# Substitutions in an antibody Fv against an SH3 domain-containing protein

The starting design was an antibody Fv modelled against an SH3 domain-containing protein, with its heavy chain lying across a largely hydrophobic face and its light chain beside a short helix. Every structure and binding effect described here was computed, and none was measured.

Target sequence, possibly a single domain of the protein: MVQGGRSEDVSNTNDTVSLQDIPEGSKVRLRSGAIAEVTANPRDGGWLFIRFLEHPDDPSKVGEDDMAFCTDVLAIV

Starting design: VH: QVQLVQSGAEVKKPGASVKVSCKAFGYTFTDLILHWVRQAPGQGLEWVGWIYPGNGLTKYAQKFQGRVTMTRDTSISTAYMELSRLRSDDTAVYYCARLIYYELSIMLDVWGQGTMVTVSS VL: DIQMTQSPSSVSASVGDRVTIACRASQDIEYWLNWYQQRPGKAPQLLIYAASTLQSGVPSRFSGSGSGTDFTLTINSLQPEDFATYYCQQSEDSPLTFGGGTKLEIK

This is the structural model for those sequences.
Amino acid sequence: MVQGGRSEDVSNTNDTVSLQDIPEGSKVRLRSGAIAEVTANPRDGGWLFIRFLEHPDDPSKVGEDDMAFCTDVLAIV
Amino acid sequence: QVQLVQSGAEVKKPGASVKVSCKAFGYTFTDLILHWVRQAPGQGLEWVGWIYPGNGLTKYAQKFQGRVTMTRDTSISTAYMELSRLRSDDTAVYYCARLIYYELSIMLDVWGQGTMVTVSS
Amino acid sequence: DIQMTQSPSSVSASVGDRVTIACRASQDIEYWLNWYQQRPGKAPQLLIYAASTLQSGVPSRFSGSGSGTDFTLTINSLQPEDFATYYCQQSEDSPLTFGGGTKLEIK
């Protein structure tokens, strides 16, 4: 069971997806259920720059640029 | 050694614009996100937005959308925040602060000294 | 956005006192909490990160504790230079959000 800030059985943030090598253009699933495309990766492991492709709770975010912390990224899809 | 140095205080009339600068020293300017945070007299900290100097990508708080523009000049390691159509309630100290990921933590570890912007008739 | 609530909004204490400041998050943020100290007329400075880890150069009279939703900053043996406003700030989810601050006044 993996959940950002809520990863009780996987313990701390070390149980999140490793961000360091994720290529630009990759798709990721976020804790919100959103799917986003990686637009830039600083490669420090802390965050990714993304553009929303899908957002289940707020469709107006589709196409919006943002950053996702390592705790927000559940999987590469 | 790591330092963010901001431009000096500004006095503006309502309706004008202000552009605050933040020059980075002691680290690679393009590596880390810079946040802009403001503080009205006697009030708490209010997030304005961030810029990633590596590619110029920005995100603004909804309250400032349409009035704020954040830019950077990588040749002189300097970020800028411009706020237009100023109102008296924009009177505040404006800070830049860098975001770092360190020891499995995300934090604003270095802040500029702040720039007082006063908006008065 | 994750809301951060600090209490009390202000506190008066004497040199040598022990002071505690509370911070509550609107959802579980594990240990992703930072504390900042802002002395009058100065920029905020990072004091504590990861809920309990002291930033380099911070005196040992400061300590942080808590996890999940409830966090505490403690100052043991209050000194005159500790007169400041203290902010908590979560970094579990973007955007970063701050507590409203706690102003510590020295009697």
């Amino acid at each position: 069971m993996v959940q950002g800030g809520r990863s009780e059985d996987v313990s701390n943030t070390n149980d999140t997806v490793s961000l360091q090598d994720i290529p630009e253009g990759s798709k990721v699933r976020l804790r919100s259920g959103a799917i986003a495309e990686v637009t830039a990766n600083p490669r420090d492991g802390g965050w990714l720059f993304i553009r929303f492709l899908e957002h289940p709770d707020d469709p107006s975010k589709v196409g919006e640029d943002d950053m996702a912390f390592c705790t927000d990224v559940l999987a590469i899809v | 050694q790591v330092q963010l140095v901001q431009s000096g205080a500004e006095v503006k009339k309502p309706g004008a614009s202000v552009k605050v600068s933040c020059k980075a020293f002691g680290y690679t300017f393009t590596d880390l996100i810079l946040h802009w945070v403001r503080q009205a007299p006697g009030q708490g900290l209010e997030w304005v937005g961030w810029i990633y100097p590596g590619n110029g990508l920005t995100k603004y708080a909804q309250k400032f959308q349409g009035r704020v523009t954040m830019t950077r000049d990588t040749s002189i390691s300097t970020a800028y925040m411009e706020l237009s159509r100023l109102r008296s309630d924009d009177t505040a100290v404006y800070y830049c602060a860098r975001l770092i990921y360190y020891e499995l933590s995300i934090m604003l570890d270095v802040w500029g000294q702040g720039t007082m912007v006063t908006v008065s008739s | 956005d994750i809301q951060m609530t600090q209490s009390p909004s202000s506190v008066s204490a004497s040199v040598g006192d022990r002071v505690t400041i509370a911070c509550r998050a609107s959802q579980d943020i594990e240990y992703w909490l930072n504390w900042y100290q802002q002395r009058p007329g100065k920029a905020p400075q990072l004091l504590i990160y990861a809920a309990s880890t002291l930033q380099s150069g911070v005196p040992s009279r400061f300590s942080g504790s808590g996890s999940g939703t409830d966090f505490t900053l403690t100052i043991n043996s209050l000194q005159p230079e500790d007169f400041a406003t203290y902010y908590c700030q979560q970094s579990e989810d973007s955007p970063l959000t701050f507590g409203g601050g706690t102003k510590l006044e020295i009697k």

Binder residues carry the prefix H: (heavy) or L: (light), and target residues have none. Numbering is sequential along each chain.

The target's Trp47, Phe49, Met67 and Phe69 formed the centre of the site. H:Ile33 of CDR-H1 rested against the first three, while H:Trp50, H:Tyr52 and H:Leu57 of CDR-H2 gathered around Phe49. Nearby, H:Lys59 formed salt bridges with Glu64 and Asp66. CDR-H3 covered Trp47 with H:Leu99, H:Tyr101 and H:Ile106. The light chain met the stretch from Phe69 to Asp72, with the acidic L:Glu92 and L:Asp93 both close to Asp72.

## CDR-H3 and CDR-L3, from the glycine loop to the helix

The first design, H:Y101F/H:I106V, was expected to make little difference to binding, so the start remained the running best. Without the tyrosine hydroxyl, H:Phe101 kept Gly45 and Gly46 but left Asp44 and Trp47 for Cys70. The smaller H:Val106 still reached Trp47 and Phe69. The pose shifted, taking L:Trp32 off Cys70 and bringing L:Glu30 and L:Glu92 into salt bridges with Arg31, so gains and losses may have cancelled.

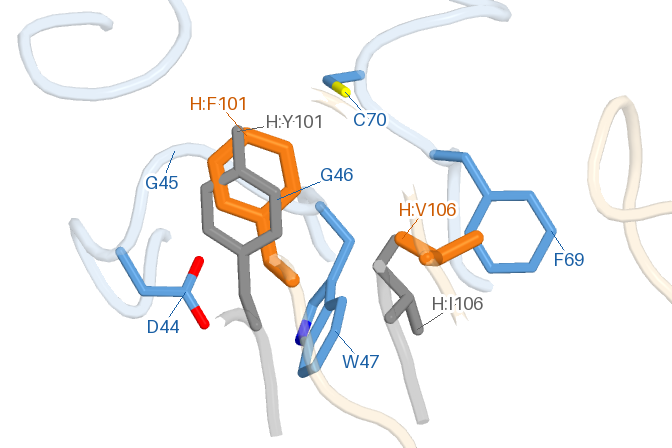
H:Y101F/H:I106V beside Asp44 to Trp47, Phe69 and Cys70, with old side chains gray, new ones orange and target residues blue. Only one of the repeated predictions is pictured each time, with dashes for its possible hydrogen bonds; the text counts only contacts that most of the models share.

H:Y101T/L:S91L was expected to hurt and was set aside. H:Tyr101 had lain along Asp44 to Trp47, and L:Ser91 had only grazed Phe69. The variant could not be placed reliably on the target, leaving it unclear whether the missing ring or the added light-chain bulk was responsible.

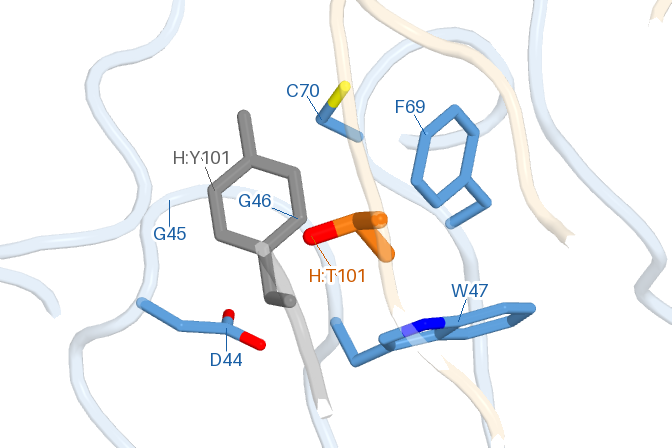
H:Y101T with Asp44 to Trp47, Phe69 and Cys70.

The CDR-L3 pair L:D93S/L:L96V was expected to help, and it became the running best. Where L:Asp93 had held a negative charge near Asp72, L:Ser93 made a hydrogen bond to it. L:Val96 stayed against Phe69, as the leucine had. Elsewhere, H:Leu99 gained Phe69 and H:Leu104 reached Gln3. Trading repulsion for a hydrogen bond was a plausible explanation, although neither substitution was tested alone.

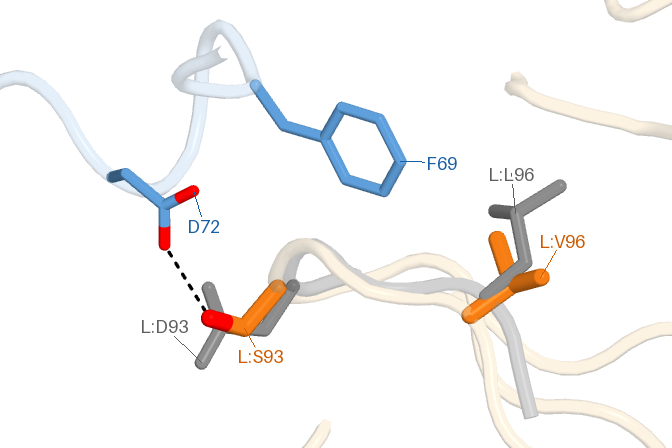
L:D93S/L:L96V with Phe69 and Asp72.

## The heavy chain over Trp47

With H:I100K/H:I106F in CDR-H3, the change was expected to hurt. H:Ile100 had brushed Trp47, whereas the lysine found no stable partner. H:Phe106 kept Trp47 and Phe69 and added Arg6, Gly46 and Cys70, while its loop neighbours picked up Arg6 and Glu8. However, H:Tyr101 lost Asp44, and L:Trp32 lost Cys70 and Thr71. The larger ring may have displaced useful contacts, though the new charge could also have contributed.

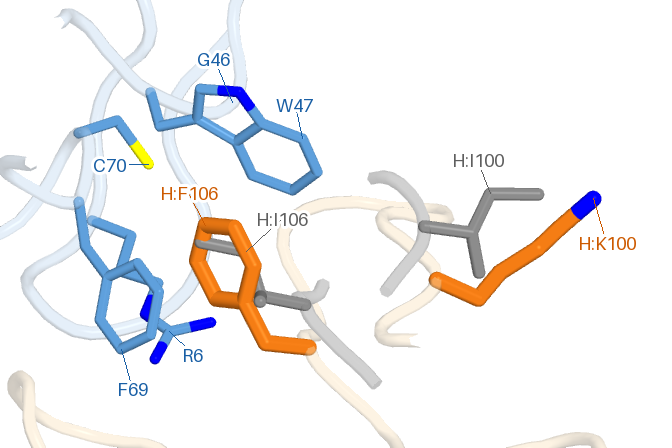
H:I100K/H:I106F with Arg6, Gly46, Trp47, Phe69 and Cys70.

H:L99W, in the same loop, was expected to hurt. Tryptophan touched Trp47 and Phe69 just as leucine had, but the H:Lys59 salt bridge to Glu64 and the H:Leu104 contact with Gln3 disappeared. Fitting a bulky indole into the centre probably disturbed the edges of the interface.

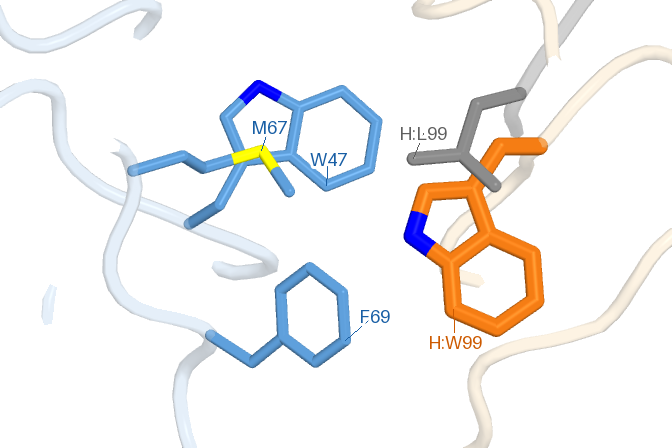
H:L99W among Trp47, Met67 and Phe69.

The design carrying H:I100V was expected neither to help nor to hurt, and it was not kept. Valine, like isoleucine, only skimmed Trp47, so the missing methyl group presumably had little work to do. H:Leu104 left Gln3 at no apparent cost.

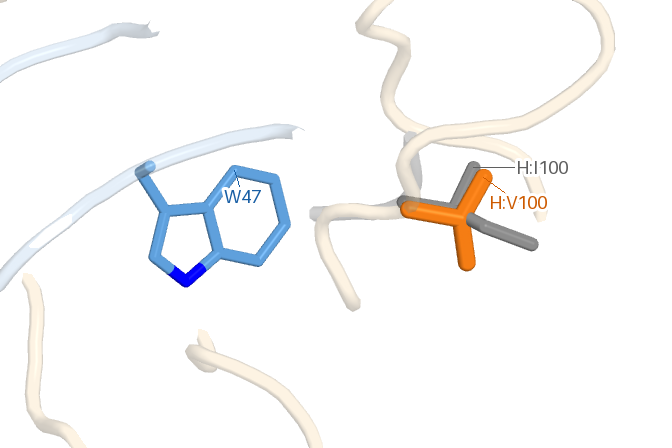
H:I100V next to Trp47.

H:L99N was expected to hurt badly. Leucine had nestled against Trp47 and Phe69, and with asparagine no dependable binding arrangement emerged. The two side chains are similar in size, which pointed to polarity: an amide buried among aromatic rings gives up hydrogen bonds to water and gets little back.

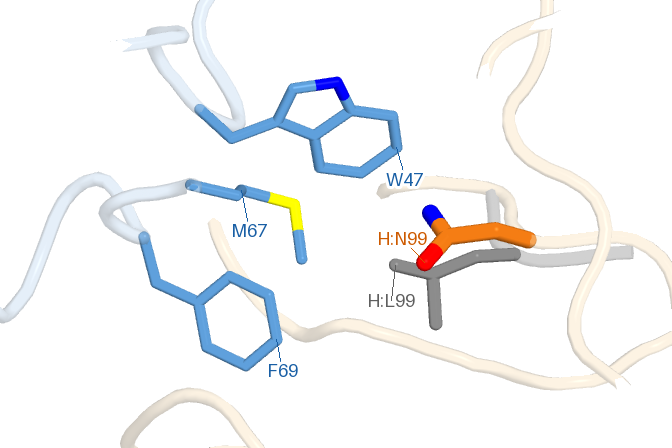
H:L99N laid onto the earlier design's pose, with Trp47, Met67 and Phe69.

In CDR-H1, H:I33V was expected to help greatly and was added to the running best. Valine kept the isoleucine's contacts with Trp47, Phe49 and Met67. H:Lys59 gained a hydrogen bond to the backbone of Asp65, and H:Leu104 lost Gln3. The shorter branched side chain may have let the heavy chain settle more comfortably, but the contacts did not explain so large a gain.

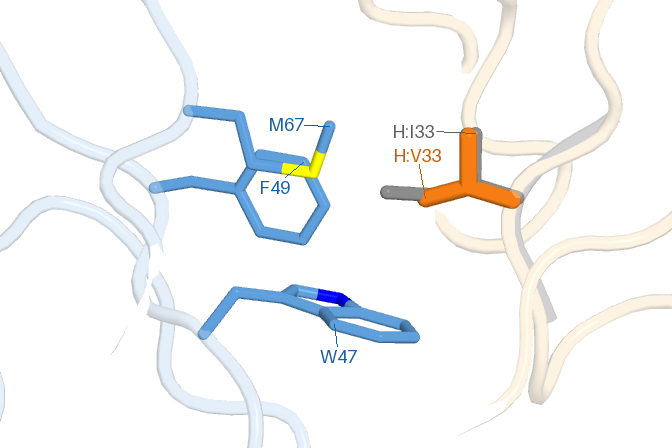
H:I33V among Trp47, Phe49 and Met67.

## The Phe49 and Thr71 flanks

Combining CDR-H2 and CDR-L3 substitutions in H:Y52V/L:S91T was expected to hurt severely. H:Tyr52 had leaned on Phe49, and L:Ser91 had sat at the fringe of Phe69. The variant's placement was too uncertain to read new contacts from, so neither substitution could be singled out.

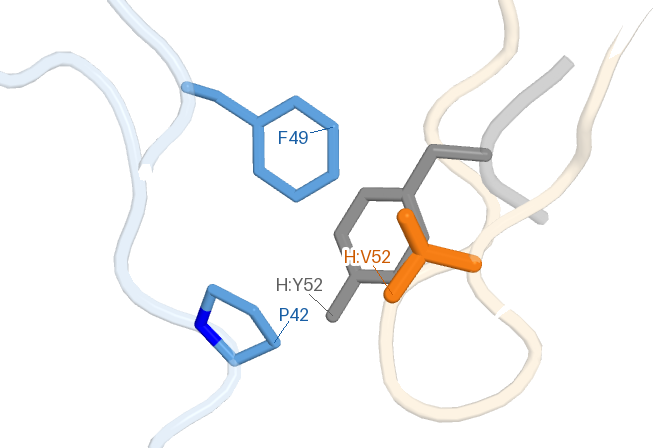
H:Y52V with Pro42 and Phe49.

L:E92F, in CDR-L3, was expected to help and was carried forward. In the running best, L:Glu92 had formed a salt bridge with Arg31 but also sat near the like charge of Asp72. Phenylalanine lay against Arg31 and Thr71 and preserved the backbone hydrogen bond to Thr71. Relief from repulsion, together with a ring against the arginine, apparently outweighed the lost salt bridge. The hydrogen bond from H:Lys59 to Asp65 also dropped away.

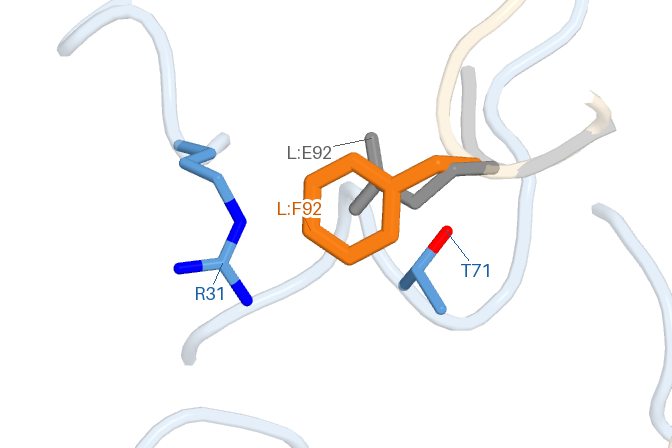
L:E92F with Arg31 and Thr71.

## CDR-H3 and CDR-L1 around Phe69 and Cys70

Made alone, H:Y101T was expected to hurt substantially. Tyrosine had spanned Asp44, Gly45, Gly46 and Trp47, whereas threonine hydrogen-bonded to Asp44 and rested only on Gly46. H:Leu99 lost Met67 and Phe69, and Cys70 passed from L:Trp32 to H:Leu104. Glycines leave the backbone exposed, and a broad ring probably covered that surface in a way that a small polar side chain could not.

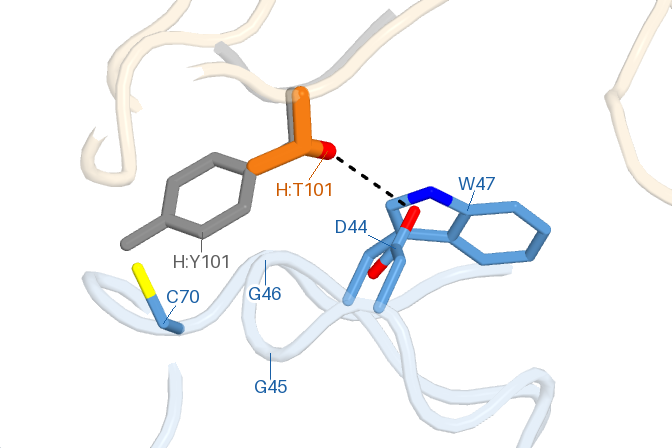
H:Y101T with Asp44 to Trp47 and Cys70.

The next design, H:L99I/H:E103Q, was expected to hurt. In the running best H:Leu99 touched Trp47, Met67 and Phe69, but isoleucine missed Met67. Neither glutamate nor glutamine at H:103 engaged the target consistently. The visible loss was thus at H:99, although this pair could not exclude an effect of removing the charge.

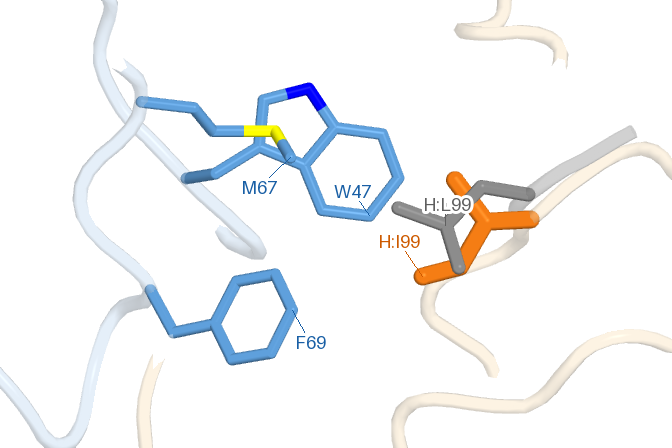
H:L99I with Trp47, Met67 and Phe69.

For L:W32Y in CDR-L1, binding was expected to stay about the same, and the tryptophan was retained. Tyrosine held on to Thr71 but gave up Cys70, suggesting that a smaller aromatic ring was enough here.

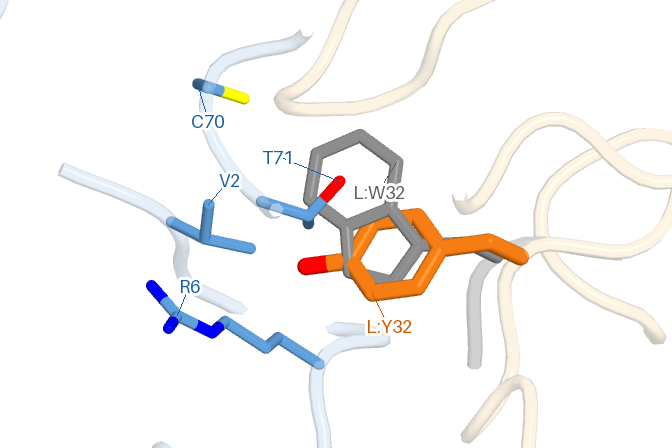
L:W32Y with Val2, Arg6, Cys70 and Thr71.

H:L99I by itself was expected to hurt. Again Trp47 and Phe69 stayed in contact and Met67 was lost, so this substitution was sufficient to account for the earlier pair's result. Isoleucine branches closer to the backbone than leucine, and the position appeared to select for shape as well as hydrophobicity.

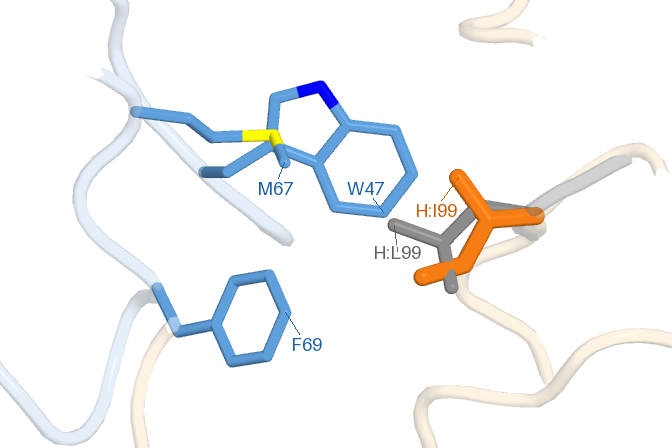
H:L99I among Trp47, Met67 and Phe69.

## CDR-H2 and the rim of the site

On its own, H:Y52V was expected to hurt. Valine still touched Phe49, but H:Val33 lost Met67, so the tyrosine ring may have helped to seat the neighbouring loop. The penalty was milder than with L:S91T included. That hinted at a cost from the threonine too, though the two designs had different backgrounds.

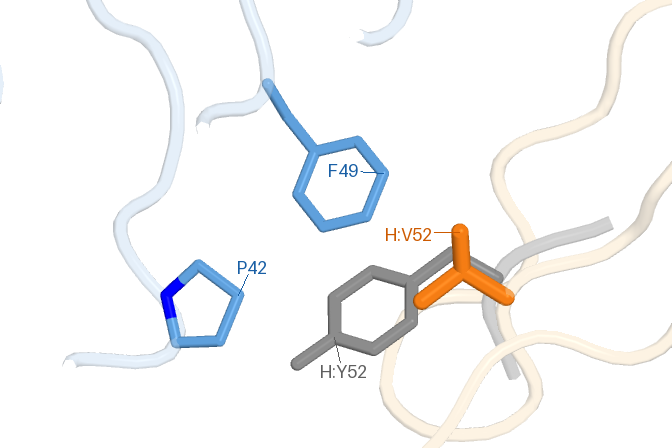
H:Y52V beside Pro42 and Phe49.

H:L104I, in CDR-H3, was expected to be neutral and was not adopted. Neither isomer held a lasting contact with the target, which likely made the branching unimportant. H:Lys59 regained its hydrogen bond to the Asp65 backbone without evident benefit.

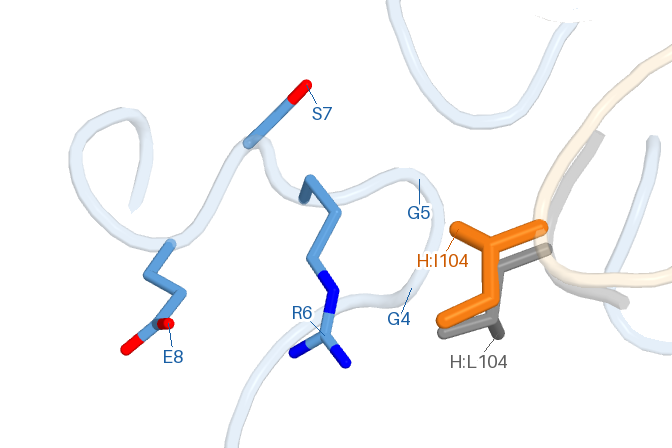
H:L104I with the target's Gly4 to Glu8.

Back in CDR-H2, the H:Y52R substitution was expected to hurt. Arginine maintained the contact with Phe49, but H:Val33 came off Trp47 and H:Leu57 came off Phe49. As with valine, merely reaching Phe49 seemed insufficient without the tyrosine to support the surrounding packing.

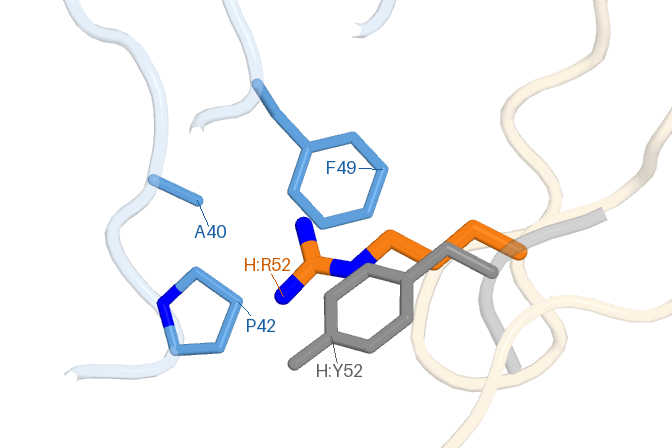
H:Y52R with Ala40, Pro42 and Phe49.

In CDR-L3, L:S93R was expected to leave binding essentially unchanged, so serine stayed. Arginine replaced the hydrogen bond to Asp72 with a salt bridge, but it also pressed against the positively charged Arg31, which L:Phe92 no longer touched. H:Lys59 again reached the Asp65 backbone. The new attraction was plausibly offset by repulsion and lost packing.

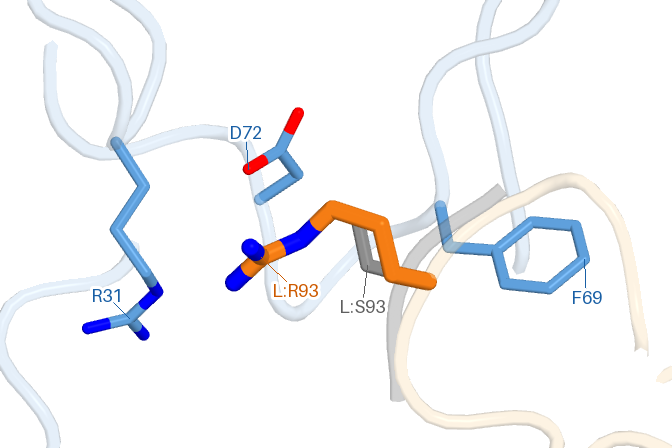
L:S93R with Arg31, Phe69 and Asp72.

## The whole interface

The best design overall carried H:I33V/L:E92F/L:D93S/L:L96V. Together these substitutions were expected to help binding greatly relative to the start, and the interface was predicted with confidence.

Final design: VH: QVQLVQSGAEVKKPGASVKVSCKAFGYTFTDLVLHWVRQAPGQGLEWVGWIYPGNGLTKYAQKFQGRVTMTRDTSISTAYMELSRLRSDDTAVYYCARLIYYELSIMLDVWGQGTMVTVSS VL: DIQMTQSPSSVSASVGDRVTIACRASQDIEYWLNWYQQRPGKAPQLLIYAASTLQSGVPSRFSGSGSGTDFTLTINSLQPEDFATYYCQQSFSSPVTFGGGTKLEIK

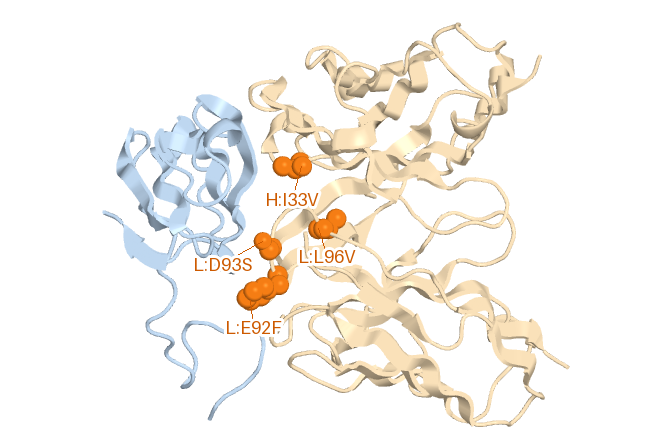
The final complex, with the target pale blue, the binder pale orange and side chains that differ from the start as orange spheres.

The predictions favored closely fitted hydrophobic side chains over Trp47, Phe49, Met67 and Phe69: valine at H:33, leucine at H:99, and modest aliphatic residues at H:106 and L:96, although those two were only varied in pairs. Around this centre they favored aromatic rings, with tyrosine at H:52 on Phe49, a ring at H:101 along the glycine loop, phenylalanine at L:92 against Arg31 and Thr71, and tryptophan or tyrosine at L:32. Serine or arginine at L:93 suited Asp72 about equally. H:Trp50, H:Leu57, H:Lys59 and L:Ser94 also lined the interface but were never varied.

The predictions argued against acidic residues facing Asp72, against a polar, bulky or beta-branched residue at H:99, and against removing the rings at H:52 or H:101. Larger side chains at L:91 and H:106 also looked unfavorable, but that evidence came only from paired substitutions.